Minibinder mutants against dual specificity protein phosphatase 23

The site on dual specificity protein phosphatase 23 from Multicrustacea posed a mixed chemical problem. Exposed aromatic rings lay among acidic and basic side chains, so a binder had to cover greasy surface without burying charges unpaired. All structures and binding effects described here came from a prediction model, not from laboratory tests.

Target sequence: MAAQPYNFSWMVPGEICACARPDRRAHAQFLRDAGVRYVVCLSDDLPPAPYPDLHIQTIPVEEFEPPTLDQIHEFIGICELARARQVAVCVHCRMGRGRTGVMLACYLIRYQGQVPQQAISNVRFKRPYSIETWEQEFVVKDYYDHWTKVRTV

Starting binder, 70 residues: MRPVEDMTDEEARRELYRQYRARVYNYSGGPPAPPPDFDSEEGKEMYALYQARKAGLISYRDILRAVRRR

In silico complex, binder last:
Amino acid sequence: MAAQPYNFSWMVPGEICACARPDRRAHAQFLRDAGVRYVVCLSDDLPPAPYPDLHIQTIPVEEFEPPTLDQIHEFIGICELARARQVAVCVHCRMGRGRTGVMLACYLIRYQGQVPQQAISNVRFKRPYSIETWEQEFVVKDYYDHWTKVRTV
Amino acid sequence: MRPVEDMTDEEARRELYRQYRARVYNYSGGPPAPPPDFDSEEGKEMYALYQARKAGLISYRDILRAVRRR
């Protein structure tokens, strides 16, 4: 009954994965079986259907738009909850590339200490065609600048 | 090449996306695009345009005009 969503991969095994919109119950079953307990939906249209023991949070970002810093912080807040509970997060949009890629890069900055160029390149290496606009690239830089400023004393 | 004054702002936005994707993803099948260079002159200029657009000070049509002047 479980089926892998389109364009599924782990960015960090056991911690965070990404896919295209998981629009079937079999997709939700696959994600839960893989250890996902939090699903972040970045689409500005129909959210995924509810599924038992799977927390689905929508942070609507218009297609091809960068998320705002507030939306990135909301996403990171969910990642904090998941990390504290030692469960995985799945982030998705329509195809799992542009908006999804921004959030993955921000995760690598926040939790693996990467700089923006490194994070963007690593996301693109693992997930081809990720981060689809120059604005999406620049918001990753904005997140890094904000995060490093907040962290310094 | 379609004049910017004949475009809506959404059309200009889509054209900027098309140009960006073509540059970054190298449709000829060559090596992956290099990492972004935010410190180059082009990078700094594009970041200023991004910030101005985000602040509502310019349109996507203004950005497309600026990019074409290079």

Below, residues numbered 64 or higher belong to the target and all others to the binder. The starting binder served as the best design so far until a mutant scored above it.

Mutant 1 changed Phe38 to Leu and Tyr60 to Lys. Phe38, in the binder's long loop, had rested against target Gln117, Phe138 and Lys141, and Tyr60, in helix 3, had hydrogen-bonded to Glu135. The pair was predicted to be neutral and was not kept. Leu38 lost Gln117, while Lys60 formed salt bridges with Glu65 and Glu135, plausibly a fair exchange.

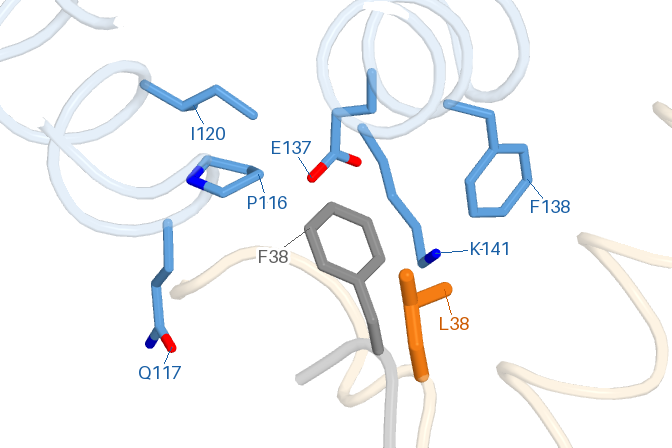
Phe38 to Leu near target Gln117, Phe138 and Lys141, with the old side chain gray, the new one orange and target residues blue. Only one of the repeated predictions is pictured each time, with dashes for its possible hydrogen bonds; the text goes by what most predictions agree on, which may be fewer bonds.

Mutant 2 combined Leu16 to Ile, Phe38 to Leu and Lys54 to Val. Leu16 had grazed target Trp134, Phe38 had touched Gln117, Phe138 and Lys141, and Lys54, in helix 2, had paired with Asp142. Computed binding fell sharply. Ile16 still grazed Trp134, but Val54 had no lasting partner. Since Leu38 had been tolerated in mutant 1, the lost salt bridge was the likeliest cause.

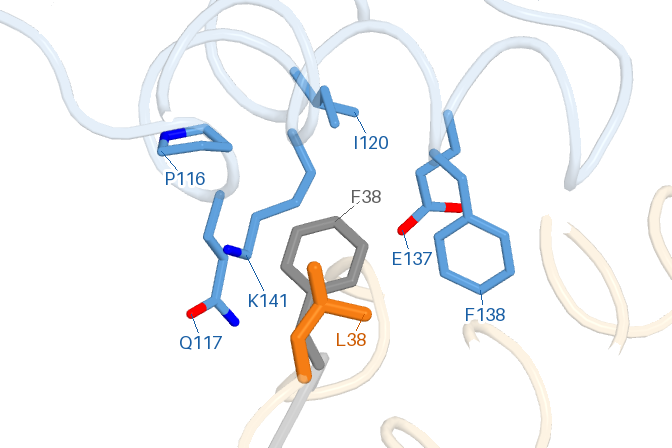
Phe38 to Leu beside target Gln117, Phe138 and Lys141.

Mutant 3 carried Arg13 to Thr, Tyr17 to Phe and Lys54 to Asp. In helix 1, Arg13 had paired with target Glu65 and Tyr17 had lain against Phe64 and Thr133; Lys54 had bridged to Asp142. The calculation strongly disfavored the mutant and could not place it reliably. Losing both salt bridges and setting an acid opposite Asp142 may have been responsible.

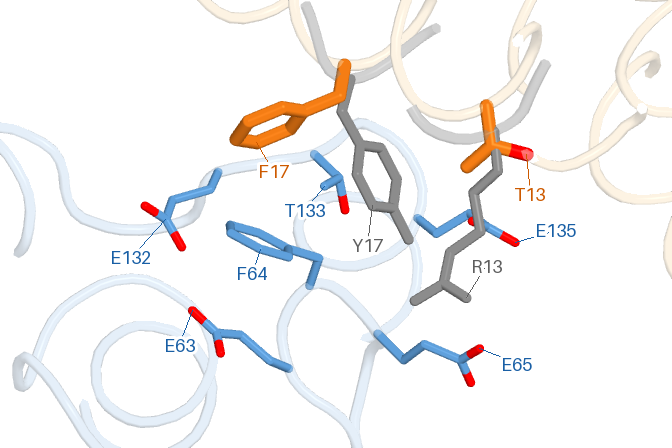
Tyr17 to Phe and Arg13 to Thr near target Phe64, Glu65 and Thr133.

Mutant 4 changed Met1 to Glu, Arg23 to Leu and Glu42 to Asp, all at positions without persistent target contact. Computed binding was essentially unchanged, and the mutations were dropped. The new side chains also stayed clear of the target.

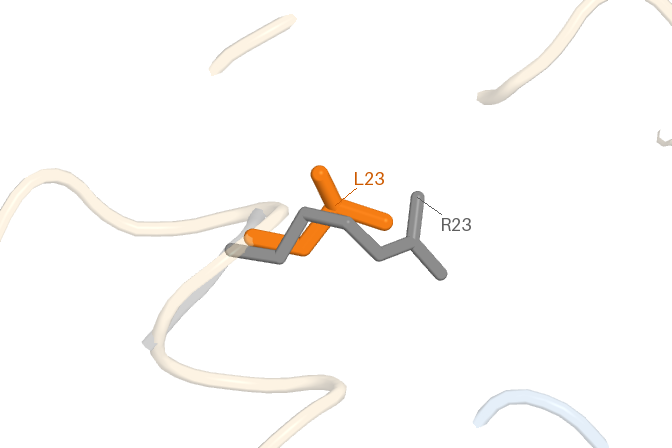
Arg23 to Leu, with no target residue near enough to draw.

Mutant 5 introduced Tyr20 to Val, Arg21 to Gly and Tyr50 to Ile. Tyr20 had covered target Glu132, Thr133 and Trp134 and hydrogen-bonded to Arg124 and Glu137, and Arg21 had brushed Glu132. Tyr50, in helix 2, had lain across Trp134, Glu135 and Phe138 and hydrogen-bonded to Asp142. The mutant scored far below the best design so far. Val20 and Ile50 kept some packing but none of those hydrogen bonds, and Gly21 lost contact. Glycine could also have weakened the helix, so the blame could not be apportioned.

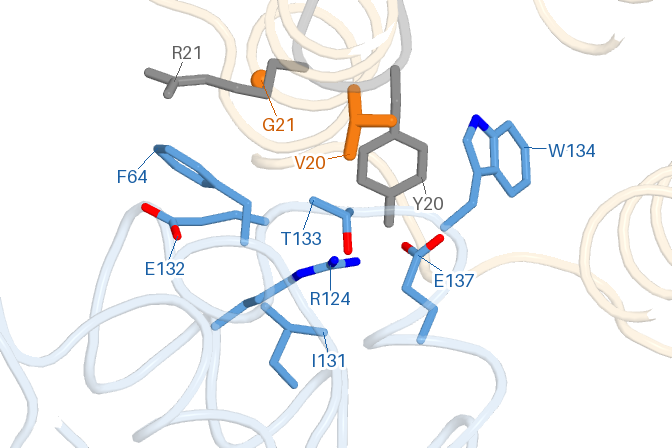
Tyr20 to Val and Arg21 to Gly near target Arg124, Glu132, Trp134 and Glu137.

Mutant 6 changed Tyr17 to Leu, Tyr25 to Phe and Pro35 to Ser. Tyr17 had touched target Phe64 and Thr133, Tyr25 had hydrogen-bonded to the backbone from Tyr129 to Ile131, and Pro35 had met Gln117. The set was predicted to be neutral and was not kept. Leu17 retained its partners, Phe25 settled against Arg124, Tyr129 and Glu132, and Ser35 hydrogen-bonded to Ser121. Neither tyrosine hydroxyl appeared essential.

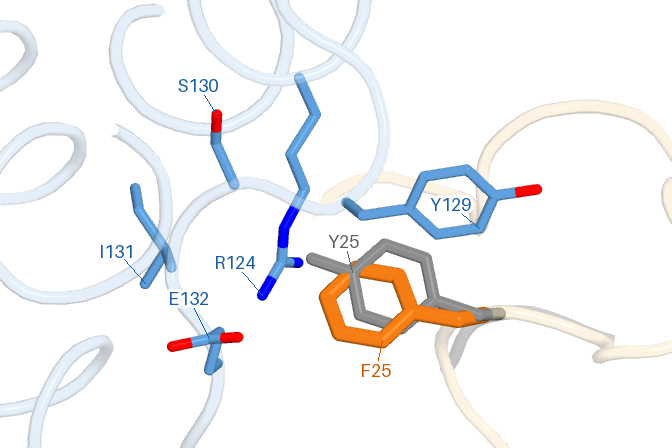
Tyr25 to Phe near target Arg124, Tyr129 and Glu132.

Mutant 7 combined Arg13 to Ser, Tyr50 to Ile and Arg53 to Trp. Arg13 had paired with target Glu65, Tyr50 had spanned Trp134 to Asp142, and Arg53 had skimmed Glu135. The mutations were expected to reduce affinity greatly. Ser13 lost contact, Ile50 could not reach Asp142, and binder Ile63 left Trp134. Contact between Trp53 and Glu135 apparently did not compensate.

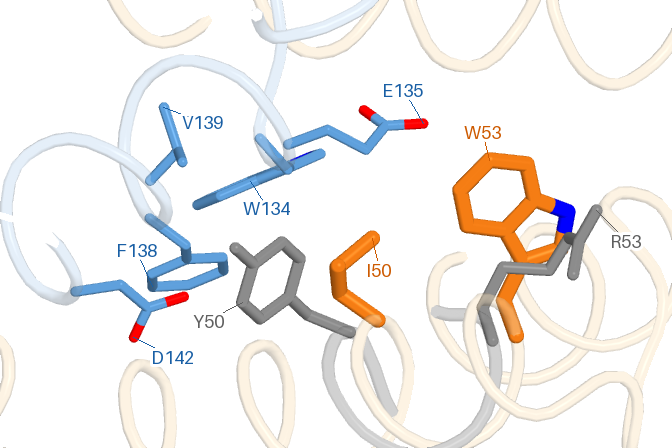
Tyr50 to Ile and Arg53 to Trp near target Trp134, Glu135 and Asp142.

Mutant 8 carried Arg13 to Phe, Tyr17 to Ser and Phe38 to Leu. The old residues had engaged target Glu65, the Phe64 and Thr133 patch, and the surface around Phe138, respectively. Computed binding went down. Phe13 found Phe64, but Ser17 made only glancing contact and Leu38 shifted toward Glu137. The unmutated Tyr50 also lost Asp142, which may have contributed.

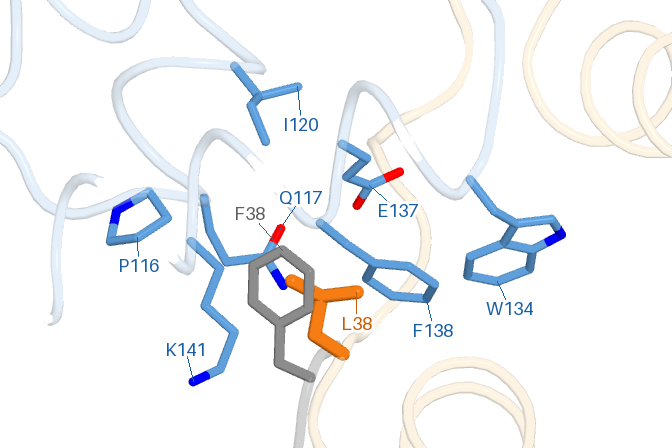
Phe38 to Leu near target Glu137, Phe138 and Lys141.

Mutant 9 changed Tyr50 to Ala, Tyr60 to Ala and Ile63 to Leu. The tyrosines had hydrogen-bonded to target Asp142 and Glu135, respectively, and Tyr50 and Ile63 had both touched Trp134. The combination was predicted to be strongly deleterious. Ala60 lost the target, and Ala50 and Leu63 scarcely reached it, probably leaving the aromatic patch poorly covered.

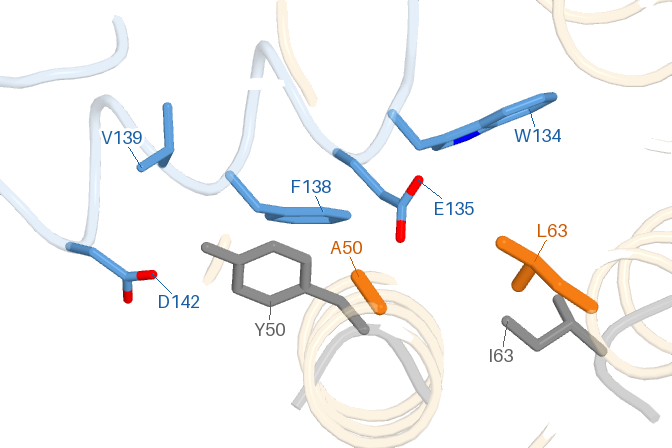
Tyr50 to Ala and Ile63 to Leu near target Trp134, Glu135 and Phe138.

Mutant 10 introduced Arg21 to Tyr, Phe38 to Val and Tyr47 to Leu. Arg21 had brushed target Glu132. Phe38 and Tyr47, the latter in helix 2, had shared Phe138 and Lys141, and Tyr47 had hydrogen-bonded to Asp142. The calculation heavily disfavored this mutant. Tyr21 made only light contact, Val38 lost Gln117, and Leu47 held only Phe138. Tyr50 also let go of Asp142, suggesting that the smaller side chains had unsettled this region.

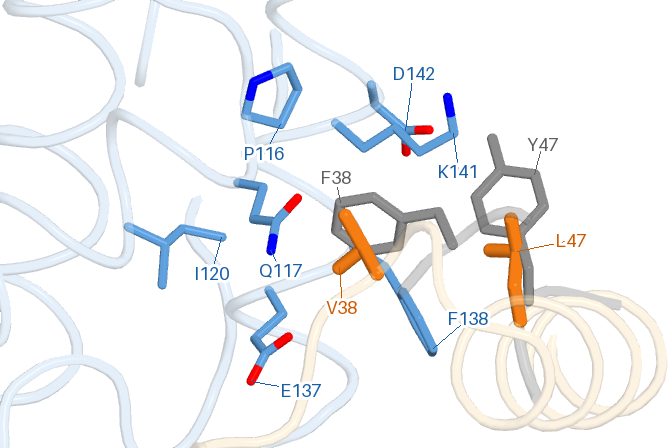
Phe38 to Val and Tyr47 to Leu near target Phe138, Lys141 and Asp142.

Mutant 11 changed Phe38 to His, Tyr47 to Lys and Tyr50 to Leu. All three rings had touched target Phe138, and both tyrosines had hydrogen-bonded to Asp142. It scored below the best design so far. His38 hydrogen-bonded to Glu137, and Lys47 paired with Asp142, which Leu50 and Lys54 no longer engaged. The new polar contacts may have partly offset those losses.

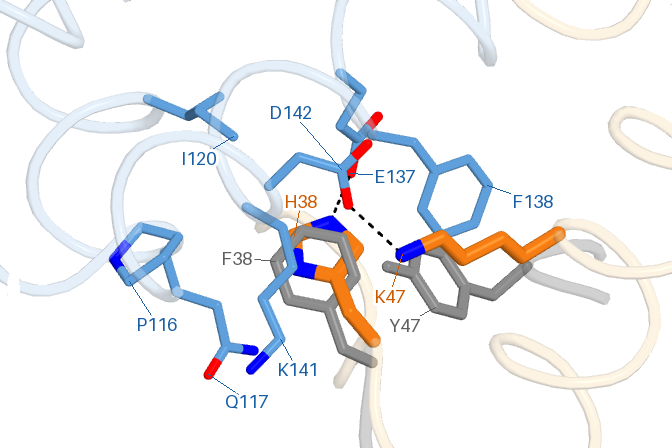
Phe38 to His and Tyr47 to Lys near target Glu137, Phe138 and Asp142.

Mutant 12 combined Tyr17 to Asp with Gly30 to Asp. Tyr17 had leaned on target Phe64 and Thr133, while Gly30, in the loop, had no regular partner. Computed binding went up, and this became the best design so far. Asp17 touched only Thr133, and Asp30 stayed free, so local contacts did not explain the gain. Farther away, Phe38 reached Ile120, Tyr47 reached Asp145 and Tyr50 reached Val139, suggesting a slightly better seating.

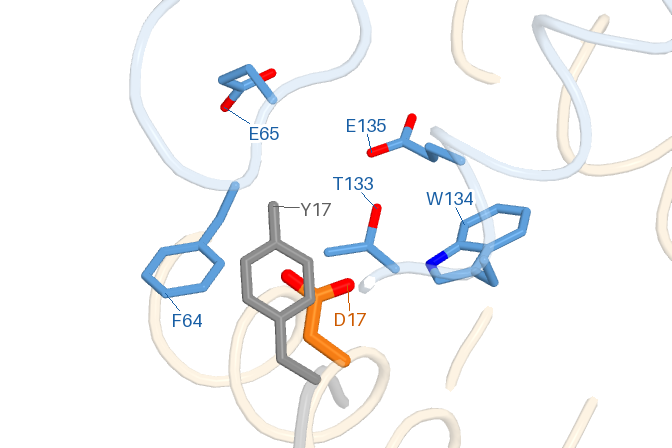
Tyr17 to Asp near target Phe64 and Thr133.

Mutant 13 carried Tyr20 to Ala, Gln51 to Glu and Arg53 to Met. Tyr20 had hydrogen-bonded to target Arg124 and Glu137, Gln51 had grazed Asp142, and Arg53 now paired with Glu135. The mutant scored level with the best design so far and was not kept. Ala20 touched only Thr133, Glu51 sat near the like-charged Asp142, and Tyr50 lost its hydrogen bond. New packing of Met53 on Trp134 and Glu135 may have compensated; in any case, Tyr20 appeared dispensable here.

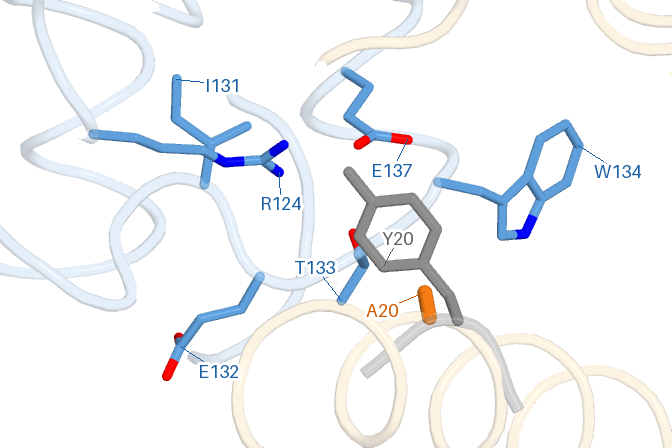
Tyr20 to Ala near target Arg124, Thr133, Trp134 and Glu137.

Mutant 14 changed Asp17 to Tyr, Arg53 to Tyr and Tyr60 to Leu. Asp17 had touched target Thr133, Arg53 and Tyr60 had both bonded to Glu135, and Tyr60 had also met Trp134. A large reduction in affinity was expected. Tyr17 regained Phe64, but Tyr53 only skimmed Glu135 and Leu60 lost contact. Depriving Glu135 of these partners probably added to any cost of the reversion.

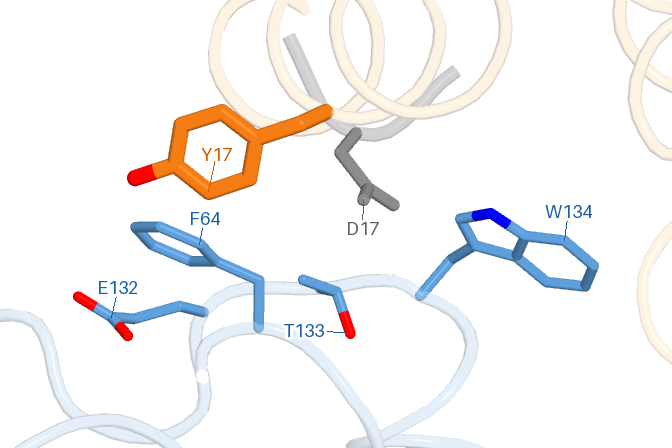
Asp17 to Tyr near target Phe64, Glu132 and Thr133.

Mutant 15 introduced Asp17 to Asn, Pro36 to Asp and Tyr47 to Phe. Asp17 had touched target Thr133, Pro36 had met Gln117 and Glu137, and Tyr47 had lain on Phe138 and Lys141 while hydrogen-bonding to Asp145. The set was predicted to be beneficial and was carried forward. Asn17 kept Thr133, and Phe47 covered Phe138, Lys141 and Asp142. Asp36 made a backbone hydrogen bond with Glu137 despite their like charges. That bond, or removing an acid from position 17, may have helped.

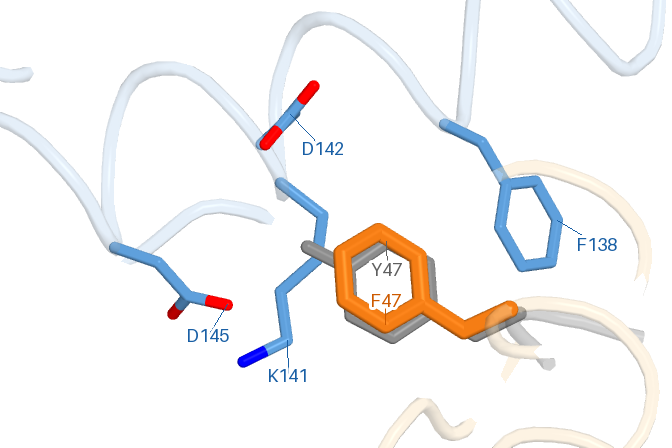
Tyr47 to Phe near target Phe138, Lys141, Asp142 and Asp145.

Mutant 16 changed Arg13 to Gln, Tyr25 to Glu and Phe38 to His. Arg13 had paired with target Glu65 and Glu135, Tyr25 had engaged Arg124, Tyr129 and Ser130, and Phe38 had stretched from Pro116 to Lys141. The calculation favored the mutant, which became the best design so far. Gln13 hydrogen-bonded to Glu65, Glu25 touched Tyr129, and His38 kept ring packing while hydrogen-bonding to Glu137. Binder Val24 and Pro32 also closed on Arg124. His38 suited this partly polar surface, but it had also featured in mutant 11 and could not be credited alone.

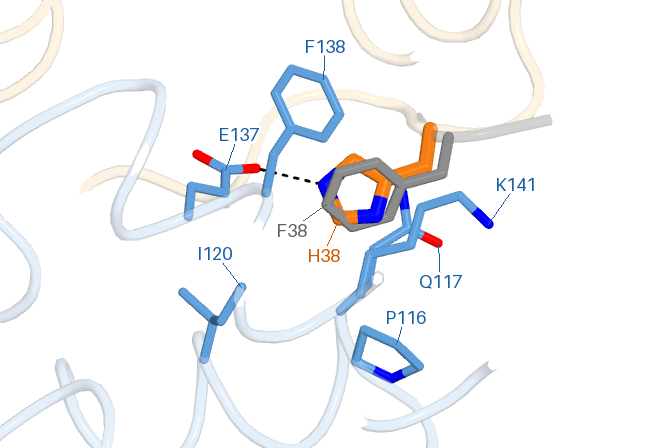
Phe38 to His near target Gln117, Glu137, Phe138 and Lys141.

Mutant 17 combined Asp37 to Ser, Phe47 to Met and Tyr50 to Phe. Asp37 had brushed target Gln117, and both rings had touched Phe138 and Asp142, with Tyr50 hydrogen-bonding to the latter. Computed binding dropped steeply. Ser37 gained Trp134 and Glu137 as the loop apparently shifted, while Met47 and Phe50 both lost Asp142. This suggested that a ring alone might not suffice at position 50.

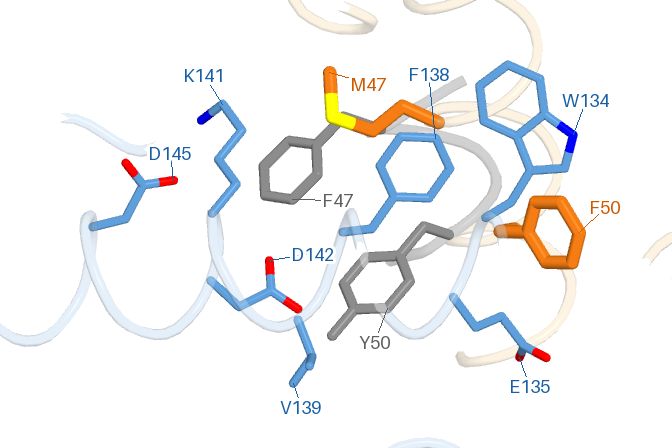
Tyr50 to Phe and Phe47 to Met near target Trp134, Phe138 and Asp142.

Mutant 18 carried Tyr20 to Phe, Tyr50 to Glu and Arg53 to His. Tyr20 had bonded to target Arg124 and Glu137, Tyr50 had spanned Trp134 to Asp142, and Arg53 had grazed Glu135. The mutations were predicted to be severely deleterious, and no trustworthy binding geometry emerged. Glu50 was the main suspect, since it would put an acid between Glu135 and Asp142.

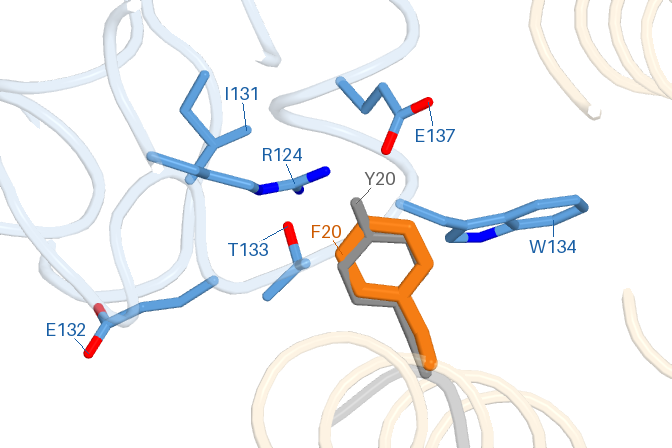
Tyr20 to Phe near target Arg124, Trp134 and Glu137.

Mutant 19 changed Arg21 to Ser, Val24 to Leu and Tyr50 to Ile. Arg21 had rested on target Glu132, Val24 on Arg124 and Tyr129, and Tyr50 on the surface from Trp134 to Asp142. It scored far below the best design so far. Ser21 bonded to the Glu132 backbone, but Leu24 lost Tyr129 and Ile50 kept only Glu135 and Phe138. The shorter reach of isoleucine was again a likely cause.

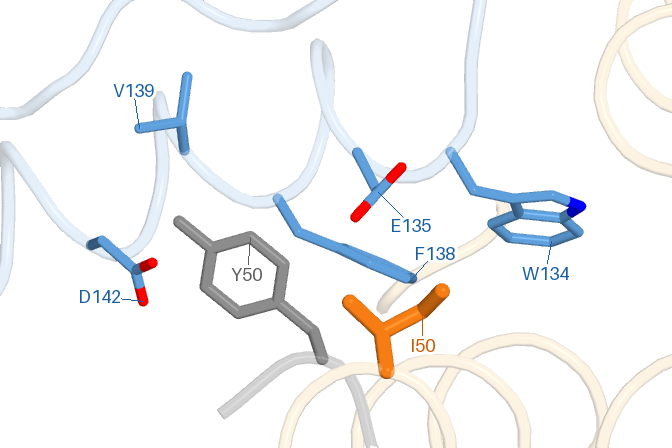
Tyr50 to Ile near target Trp134, Glu135, Phe138 and Asp142.

Mutant 16 was the best overall, scoring far above the start with a confidently predicted interface. It differed from the start by Gln13, Asn17, Glu25, Asp30, Asp36, His38 and Phe47.

Final sequence: MRPVEDMTDEEAQRELNRQYRARVENYSGDPPAPPDDHDSEEGKEMFALYQARKAGLISYRDILRAVRRR

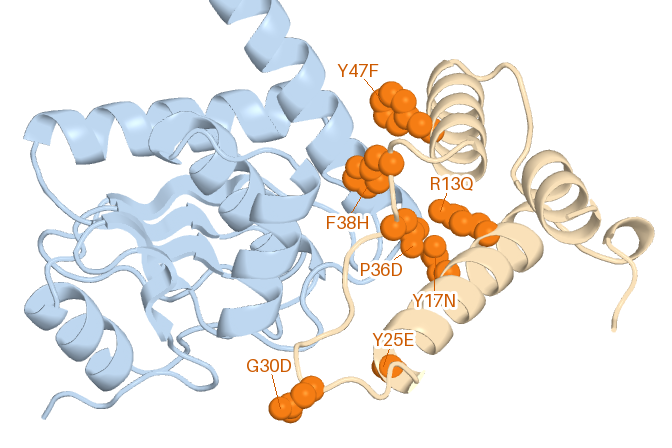
The final complex, with the target pale blue, the binder pale orange and side chains that differ from the start as orange spheres.

The predictions favored a binder that covered target Trp134 and Phe138 and offered polar partners to the surrounding acids. Tyr50 did both, and every mutant that replaced it scored lower, although it was never changed alone. Met46, Phe47 and Ile63 extended the hydrophobic cover, with a ring preferred at position 47. Lys54 supplied a positive charge for Asp142, and position 60 fared best with a donor for Glu135, either Tyr or Lys. Around the edge, the favored design used Gln13 for Glu65, the small polar Asn17 beside Thr133, and His38 for Glu137, while Tyr20 could be spared in one setting despite its broad contacts. The calculations argued against aliphatic or acidic residues at positions 50 and 54, and against leaving Glu135 or Asp142 without partners.